The target is the catalytic domain of a bacterial protein from the prolyl oligopeptidase family (peptidase S9), a family of serine peptidases; the sequence may be one domain of a longer protein.

Target sequence: MNHDYAVIAVNNRGSSGYGKTFYRMDDQNHGDKDLKDCVWAKKWLASQDYIDPDKIGIIGGSYGGYMTMAAMTFEPDEFKAGVNIFGVTNWLRTLKSIPPWWGSFRDALFQEMGNPHTDDSIRLYNISPLFHAHQVKNPIMVLQGANDPRVLQIESDEIVEAVRKNDVYVEYVIFPDEGHGFAKTDNRITGYGQILDFLNIYLKGESMDLPEE

The binder is a 63-residue miniprotein with three strands and two helices. It starts as follows.

Starting binder sequence: ERLELNLIIPFRTARGRERRARRYVRKARRDGFEVLRAEFIARKTLRITGFVTEAGREAVDAQ

The two are predicted to dock like this:
């Protein structure tokens, strides 16, 4: 009856990912309660009359990109496609890569996520999607700025390489002139257009909805 | 965590579109989603923005 798809967007305002959103998640198990909320949203959408339960995708940027990959790795059967926009995939490297002179920012993030130089490293390893990439079953798209000082390009390089070993389709878009975000209008238009094309292919499953006229 | 639920809604009239949107928002609230905003972002696409409540989490766990 209904052939249209639904998309869950997680922390789509990713530019503020270090602020009050991180404070709220500091009191919760990262990669647990927030992942369960994404599964709640999928199940709720799947229960609606006009939504195809097999055509539900997930997208997010920054922390939402992490959550997208967490969803695609830890809940591999729940989402038909995922779009990771410059998301962390290895929390150990990411947290260890924060320069010491970023002081209070580093300390706040260590307090919220955990200190990678302590026994927290075990939990941080376990919630990092990179080390569970072999579980990914459904197509992903990854978008990354080459000059991103917050989420280094290697985070995306490694998850793309690892997921491709599963014979799973991975689309990888690198913006050579972007940091953490789509600052240039042309890059935003290109990136969103490619995201839409990817979602139309893998959630609709037939053809691109291009203007015939 | 703030979530955006983006749904395609079939309709035949503008009043029908609005009625279906209100129904989806009411269903989301009943089922454990605190709705902060609902808006059409395209002619057929409803975006419901909010977060899952503790009641919503507990209802899923009970099933």
């Amino acid at each position: 009856m209904n052939h249209d798809y639904a998309v869950i967007a997680v922390n789509n305002r990713g530019s503020s990912g270090y602020g009050k959103t991180f404070y709220r998640m500091d009191d919760q198990n990262h990669g647990d309660k927030d992942l369960k909320d994404c599964v709640w949203a999928k199940k709720w959408l799947a229960s609606q009359d006009y939504i195809d339960p097999d055509k539900i995708g997930i997208i997010g940027g920054s922390y939402g990109g992490y959550m997208t990959m967490a969803a695609m790795t830890f809940e591999p059967d729940e989402f038909k496609a995922g779009v990771n926009i410059f998301g962390v995939t290895n929390w150990l490297r990411t947290l260890k890569s924060i320069p010491p002179w970023w002081g209070s920012f580093r300390d706040a993030l260590f307090q919220e996520m955990g200190n990678p130089h302590t026994d927290d490293s075990i939990r941080l390893y376990n919630i990092s999607p990179l080390f569970h990439a072999h579980q990914v079953k459904n197509p992903i798209m990854v978008l990354q700025g080459a000059n991103d000082p917050r989420v280094l390009q290697i985070e995306s390089d490694e998850i793309v390489e690892a997921v491709r070993k599963n014979d799973v389709y991975v689309e990888y878009v690198i913006f050579p002139d972007e940091g953490h975000g789509f600052a240039k209008t042309d890059n935003r238009i290109t990136g969103y257009g490619q995201i839409l094309d990817f979602l139309n292919i893998y959630l609709k499953g037939e053809s691109m909805d291009l203007p015939e006229e | 965590e703030r979530l955006e639920l983006n749904l395609i809604i079939p309709f035949r009239t503008a009043r029908g579109r609005e009625r279906r949107a209100r129904r989806y928002v009411r269903k989301a609230r009943r089922d454990g989603f605190e709705v902060l905003r609902a808006e059409f972002i395209a002619r057929k696409t409803l975006r419901i923005t909010g977060f899952v409540t503790e009641a919503g989490r507990e209802a899923v766990d009970a099933q």

The site on the target has two main parts. One is a strand, Y5 to N12, which the binder's first strand runs alongside, forming backbone hydrogen bonds. The other is a helix whose exposed face offers K33, D37, W40 and W44, followed by a loop with Q48, Y50 and I51. In the starting design, the binder's Y24, A28 and D31, on its first helix, face W44 and Q48, while its V52, R57 and V60 sit over W40 and D37. The structures and the outcomes below are all computed, not measured, so real binding may differ from what the models predict.

## Y24M and A28F

These mutations replace two neighbors on the binder's first helix, and the variant is predicted to bind far more weakly than the parent sequence, which stays in place. Y24 lies against the target's Q48 and A28 against W44. In the variant, M24 moves to W44, and F28 covers both W40 and W44. That looks like more greasy contact, but the whole pose shifts, and the binder's R2 and E4 lose their backbone hydrogen bonds with the target's N11 and A9. Losing that strand pairing probably outweighs the extra contact on the helix. The two mutations cannot be judged separately.

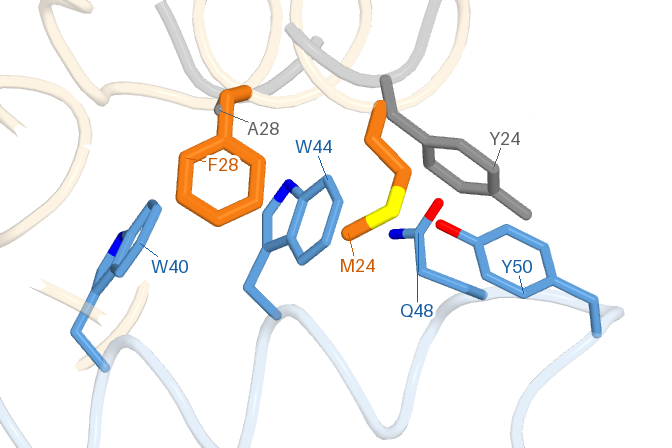
Y24M and A28F, with the old side chains in gray, the new ones in orange and the target's W40, W44, Q48 and Y50 in blue. Only one of the repeated predictions is pictured each time, with dashes for its possible hydrogen bonds; a bond that most other predictions lack is treated as absent in the text.

## K27R and A28L

This pair sits on the same binder helix, and here predicted affinity is much higher, so both mutations are carried forward into the parent sequence. K27 only skims the target's W44 and Q48; R27 rests on W44 and hydrogen-bonds to Q48. A28 touches W44 alone, whereas L28 spans W40 and W44. The pose shifts too, and the binder's Y24 now reaches W44 and I51 as well as Q48. A likely reason for the gain is the broader nonpolar contact across the two tryptophans and I51. How much each mutation contributes is not resolved.

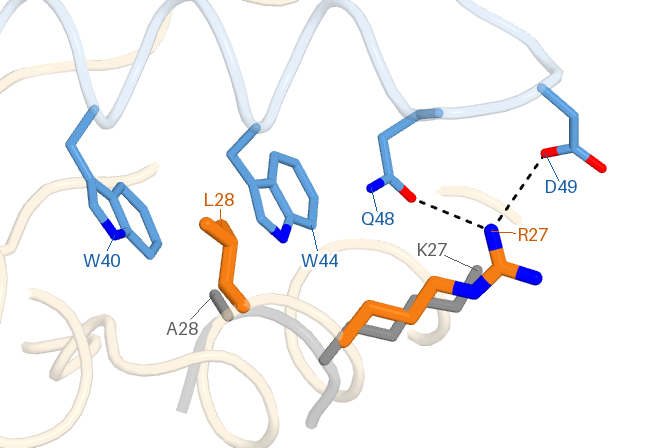
K27R and A28L, shown with the target's W40, W44, Q48 and D49.

## Y24M and D31M

With two methionines on the first helix, the variant is predicted to weaken binding by a large margin, and the parent sequence stands. Y24 hydrogen-bonds to the target's D4 and lies against W44, Q48 and I51; M24 keeps W44, picks up Y50 and gives up the rest. D31 hydrogen-bonds to W44, while M31 simply rests on W40 and W44. The likeliest weakness is at position 24, where methionine lacks the broad aromatic ring that lets tyrosine touch several residues at once. Since the mutations come together, that remains an inference.

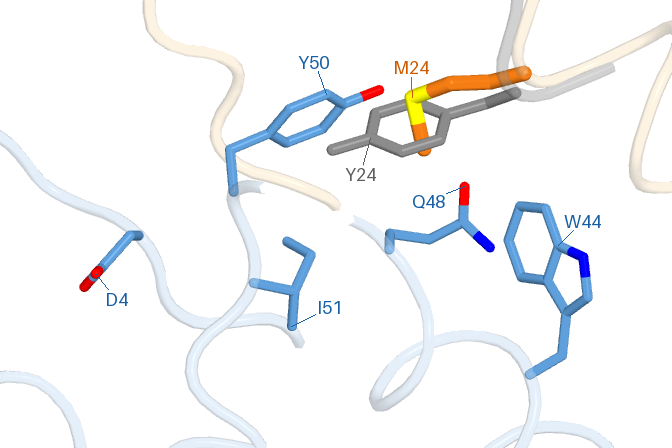
Y24M, with the target's D4, W44, Q48, Y50 and I51.

## F11T and V52K

One mutation is in the loop after the binder's first strand, the other on its third strand. Together they are expected to hurt binding badly, and neither is kept. F11 is only marginally near the target's H3, and T11 has no steady contact. V52 sits over D37 and W40; K52 stays there and even adds a salt bridge with D37. On paper that is a gain, so these contacts do not explain the loss. The pose does shift, and the binder's L3 leaves V10 for D37.

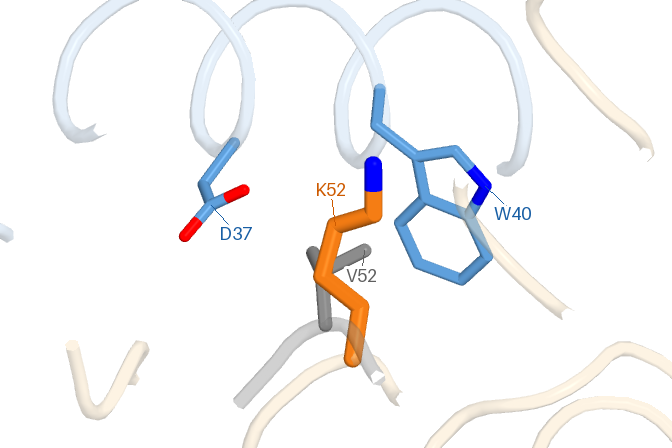
V52K, with the target's D37 and W40.

## L28F and R57M

This variant changes one residue on each binder helix, and it is predicted to bind more weakly, by a plain rather than a large margin. The parent sequence is unchanged. F28 covers the same W40 and W44 as L28 does. The clearer difference is at position 57: R57 forms a salt bridge with the target's D37, and M57 can only lie against K36, D37 and W40. The binder's R2 forms a new salt bridge with D37, apparently without making up the difference. The lost charge at position 57 is a reasonable suspect, though F28 may share the blame.

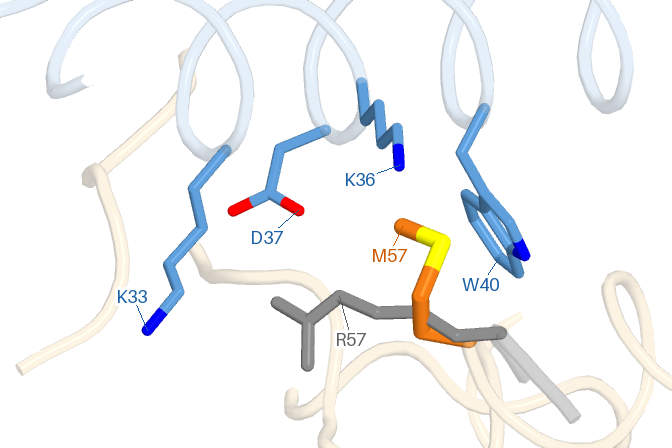
R57M, with the target's K33, K36, D37 and W40.

## L3I and R27H

The first of these mutations is near the start of the binder, the second on its first helix. The variant's predicted affinity is far lower, so the parent sequence keeps L3 and R27. L3 nestles against the target's V10 and C38, but I3 touches D37 instead, swapping nonpolar neighbors for a charged one. R27 rests on W44 and hydrogen-bonds to Q48, while H27 only grazes both. The poorer match of a nonpolar side chain to D37 may be part of the cause, but the two changes are not separated.

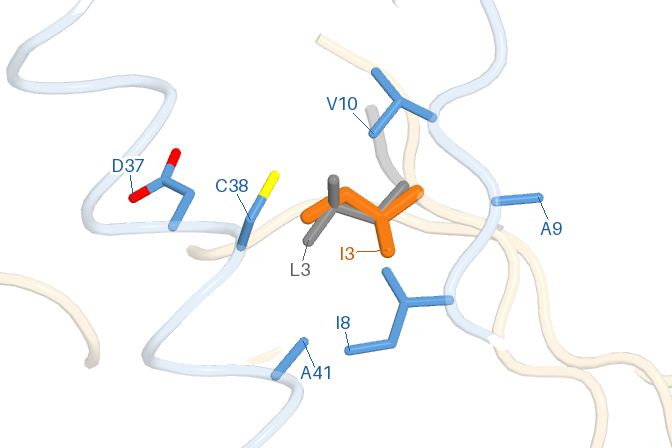
L3I, with the target's I8, A9, V10, D37, C38 and A41.

## E1N and E54L

Neither position has steady contact with the target, before or after the change, yet the variant is predicted to weaken binding by a large margin. The parent sequence remains. What changes is elsewhere: the pose shifts, the binder's L3 trades V10 for D37, and its Y24 loses W44 and Q48. Those losses fit a weaker interface, but the contacts do not show why these two mutations would cause them.

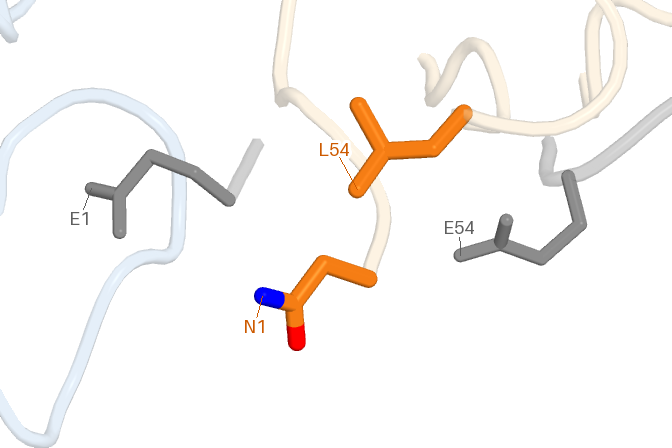
E1N and E54L, with the old binder laid onto the new pose and no target residue close enough to draw.

## G32F and T45Y

Two small residues become large aromatic ones, and this is expected to hurt severely; both mutations are dropped. G32 lies at the fringe of the target's W40, and T45 has no steady contact. For the variant, the model does not settle on a trustworthy placement against the target, so there are no new contacts to interpret and the cause stays open.

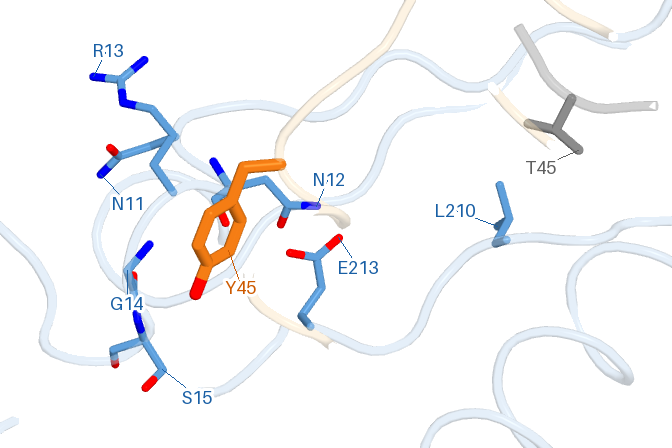
T45Y, with the variant laid onto the parent's pose near the target's N11, N12, R13, G14, S15, L210 and E213.

## F11Y and R57W

Positions 11 and 57 change again, with different residues, and predicted affinity falls by a large margin. The parent sequence holds. Y11 loses the faint contact F11 has with the target's H3. W57 lies against K36 but cannot form the salt bridge R57 makes with D37. The binder's Y24 also loses I51. As with methionine at position 57, an uncharged side chain facing D37 is a plausible part of the problem, again with a second mutation present.

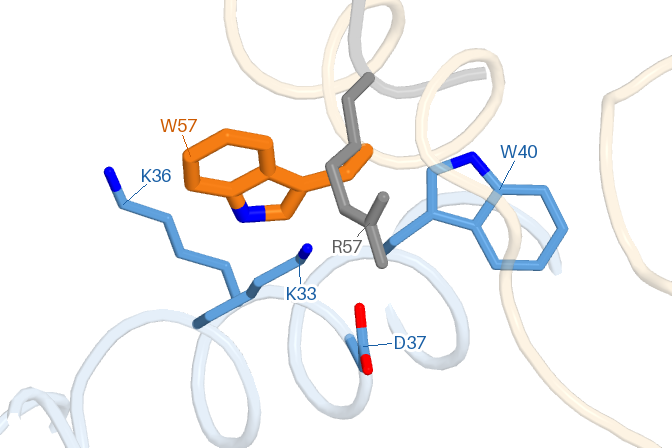
R57W, with the target's K33, K36, D37 and W40.

## R47F and E54R

This variant is predicted to bind far more weakly, and the parent sequence is retained. R47 has no steady contact, and F47 comes only marginally near the target's A9. R54 does find partners, with a salt bridge to D37 and contact with W40, but it also places a positive charge near the target's K33, where the binder's R57 already sits. Crowding like charges there may cancel the benefit. The pose also shifts, with L3 leaving V10 and Y24 leaving W44 and Q48.

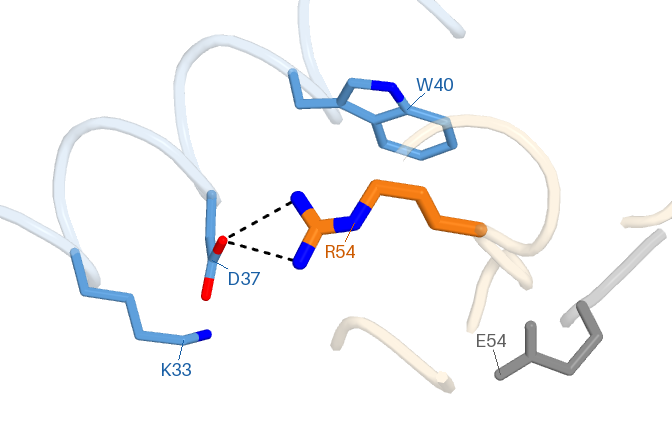
E54R, with the old binder laid onto the new pose and the target's K33, D37 and W40.

## P10Y and G56A

One mutation is at the end of the binder's first strand, the other on its second helix. The pair is predicted to strengthen binding by a plain margin, and both join the parent sequence. P10 touches only the target's Y5. Y10 forms backbone hydrogen bonding with Y5 and reaches V7 too. At position 56, glycine's backbone hydrogen bond to W40 gives way to alanine's side chain resting on W40. The binder's R57 also gains contacts with K33 and K36. Proline is a poor strand-pairing residue, so its removal probably helps, but the share owed to G56A is unknown.

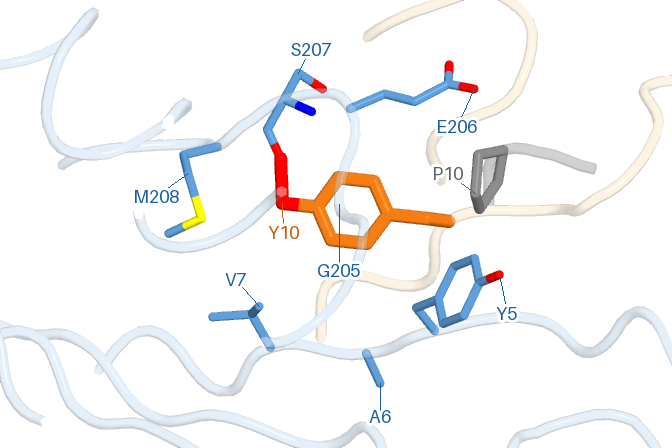
P10Y, with the old binder laid onto the new pose and the target's Y5, A6, V7, G205, E206, S207 and M208.

## R12Q and D31N

Both mutations remove a charge, and predicted affinity is about the same, so the parent sequence does not change. Q12 keeps the contact with the target's N2 and the backbone hydrogen bond to D4, and adds H3. N31 still lies against W44 but loses D31's hydrogen bond to it. The binder's Y24 loses its hydrogen bond to D4 as well. Position 12 is probably tolerant because its backbone, not its side chain, makes the hydrogen bond.

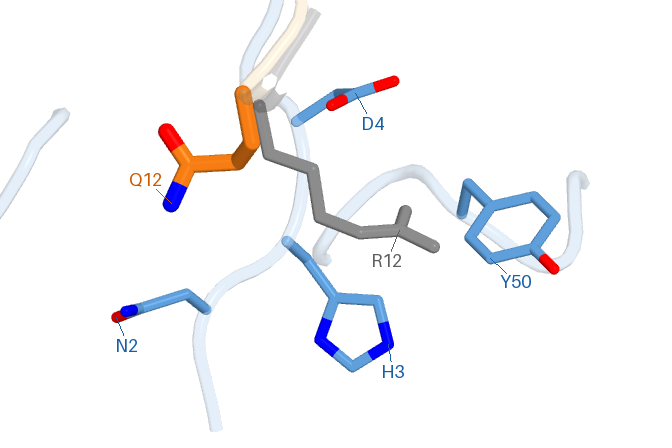
R12Q, with the target's N2, H3, D4 and Y50.

## N6S and L28A

Two side chains shrink here, yet binding is predicted to be essentially unchanged, and the parent sequence stays as it is. S6 keeps the backbone pairing with the target's A9 and the hydrogen bond to N11, which likely explains why it is tolerated. A28 retains W44 but gives up W40, and the binder's R27 loses its hydrogen bond to Q48. Neither loss appears costly in this context, so the earlier gain from K27R and A28L cannot be pinned on those contacts alone.

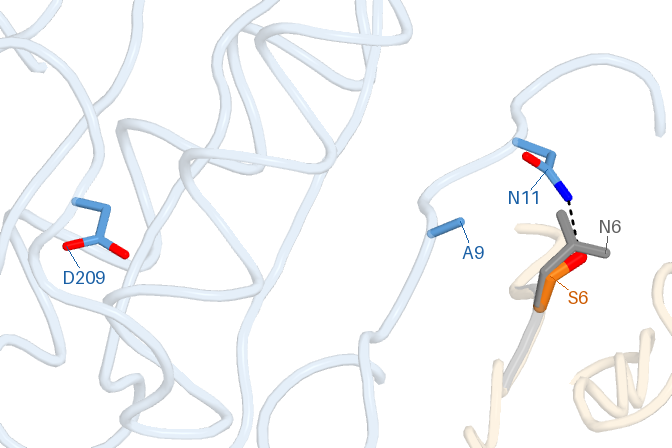
N6S, with the target's A9, N11 and D209.

## R2L and E4S

For these two mutations near the start of the binder, the prediction is again roughly level, and neither is adopted. R2 makes only fleeting contact with the target's N12, R13 and G14, and L2 does little more with R13. S4 preserves everything E4 does with N11: the backbone pairing, the hydrogen bond and the close contact. A small polar side chain seems sufficient there. The binder's R57 loses its contacts with K33 and K36, with no visible penalty.

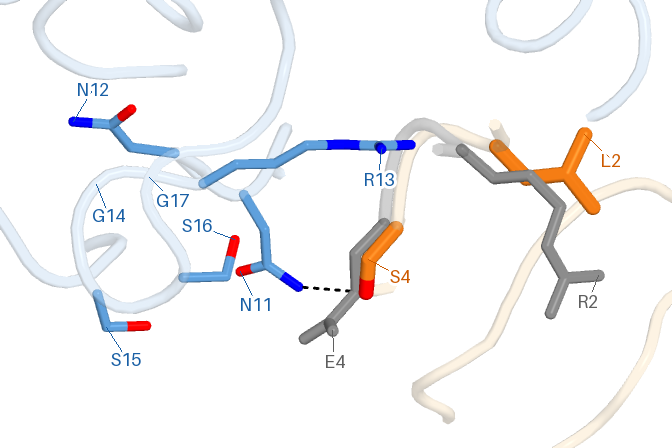
E4S and R2L, with the target's N11, N12, R13, G14, S15, S16 and G17.

## L28Y and D31W

Two large aromatic residues enter the first helix, and the variant is predicted to bind much more weakly; the parent sequence is kept. Y28 touches the target's W44 but loses W40. W31 covers both tryptophans but gives up the hydrogen bond to W44. That hydrogen bond is unlikely to be the whole story, since asparagine at position 31 also lacks it without a predicted loss. Crowding from two bulky rings is a possible cause.

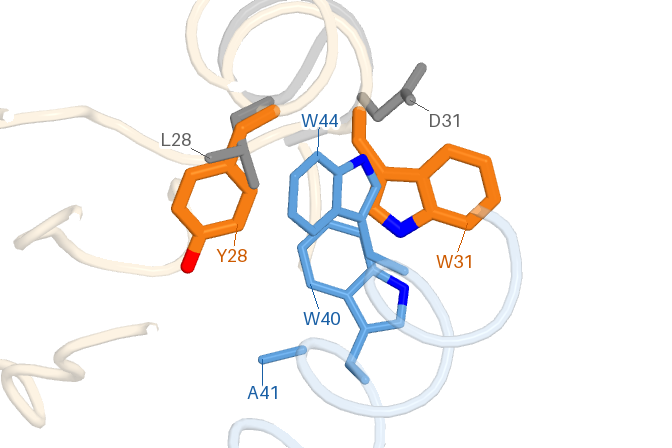
L28Y and D31W, with the target's W40, A41 and W44.

## The resulting design

The best design overall carries K27R, A28L, P10Y and G56A, and is predicted to bind far more tightly than the starting sequence.

Final binder sequence: ERLELNLIIYFRTARGRERRARRYVRRLRRDGFEVLRAEFIARKTLRITGFVTEAAREAVDAQ

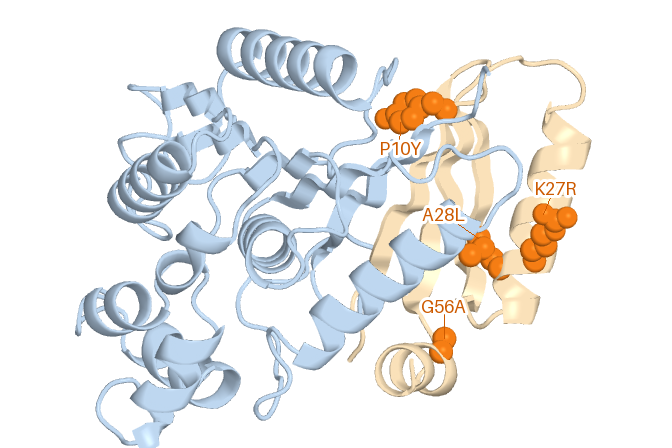
The whole final complex, with the target in pale blue, the binder in pale orange and the changed side chains as orange spheres.

## What this target wants from a binder

The predictions favor a binder strand that pairs closely with the target's Y5 to N11. In the final model, E4, N6, I8 and Y10 of the binder do this through their backbones. Side chains at positions 4 and 6 should be polar enough to hydrogen-bond to N11, and serine appears to suffice at both. Position 10 suits tyrosine better than proline, as far as a paired change can show. L3 belongs against V10: every variant in which it loses that contact is predicted to be much weaker, though always alongside other changes.

Over W40 and W44, the predictions favor a moderate nonpolar residue at position 28. Leucine is in the best design and alanine comes close, while phenylalanine and tyrosine appear only in weaker variants. Tyrosine at 24 is worth keeping, and position 31 accepts aspartate or asparagine but not, in the pairs tried, methionine or tryptophan.

Near D37, an arginine at position 57 is favored for its salt bridge; both uncharged replacements come with losses. Adding more positive charge nearby, at 52 or 54, does not help in the combinations tried. Positions without direct contact still deserve caution, because changes at 1 and 54 together coincide with a shifted pose and a large predicted loss.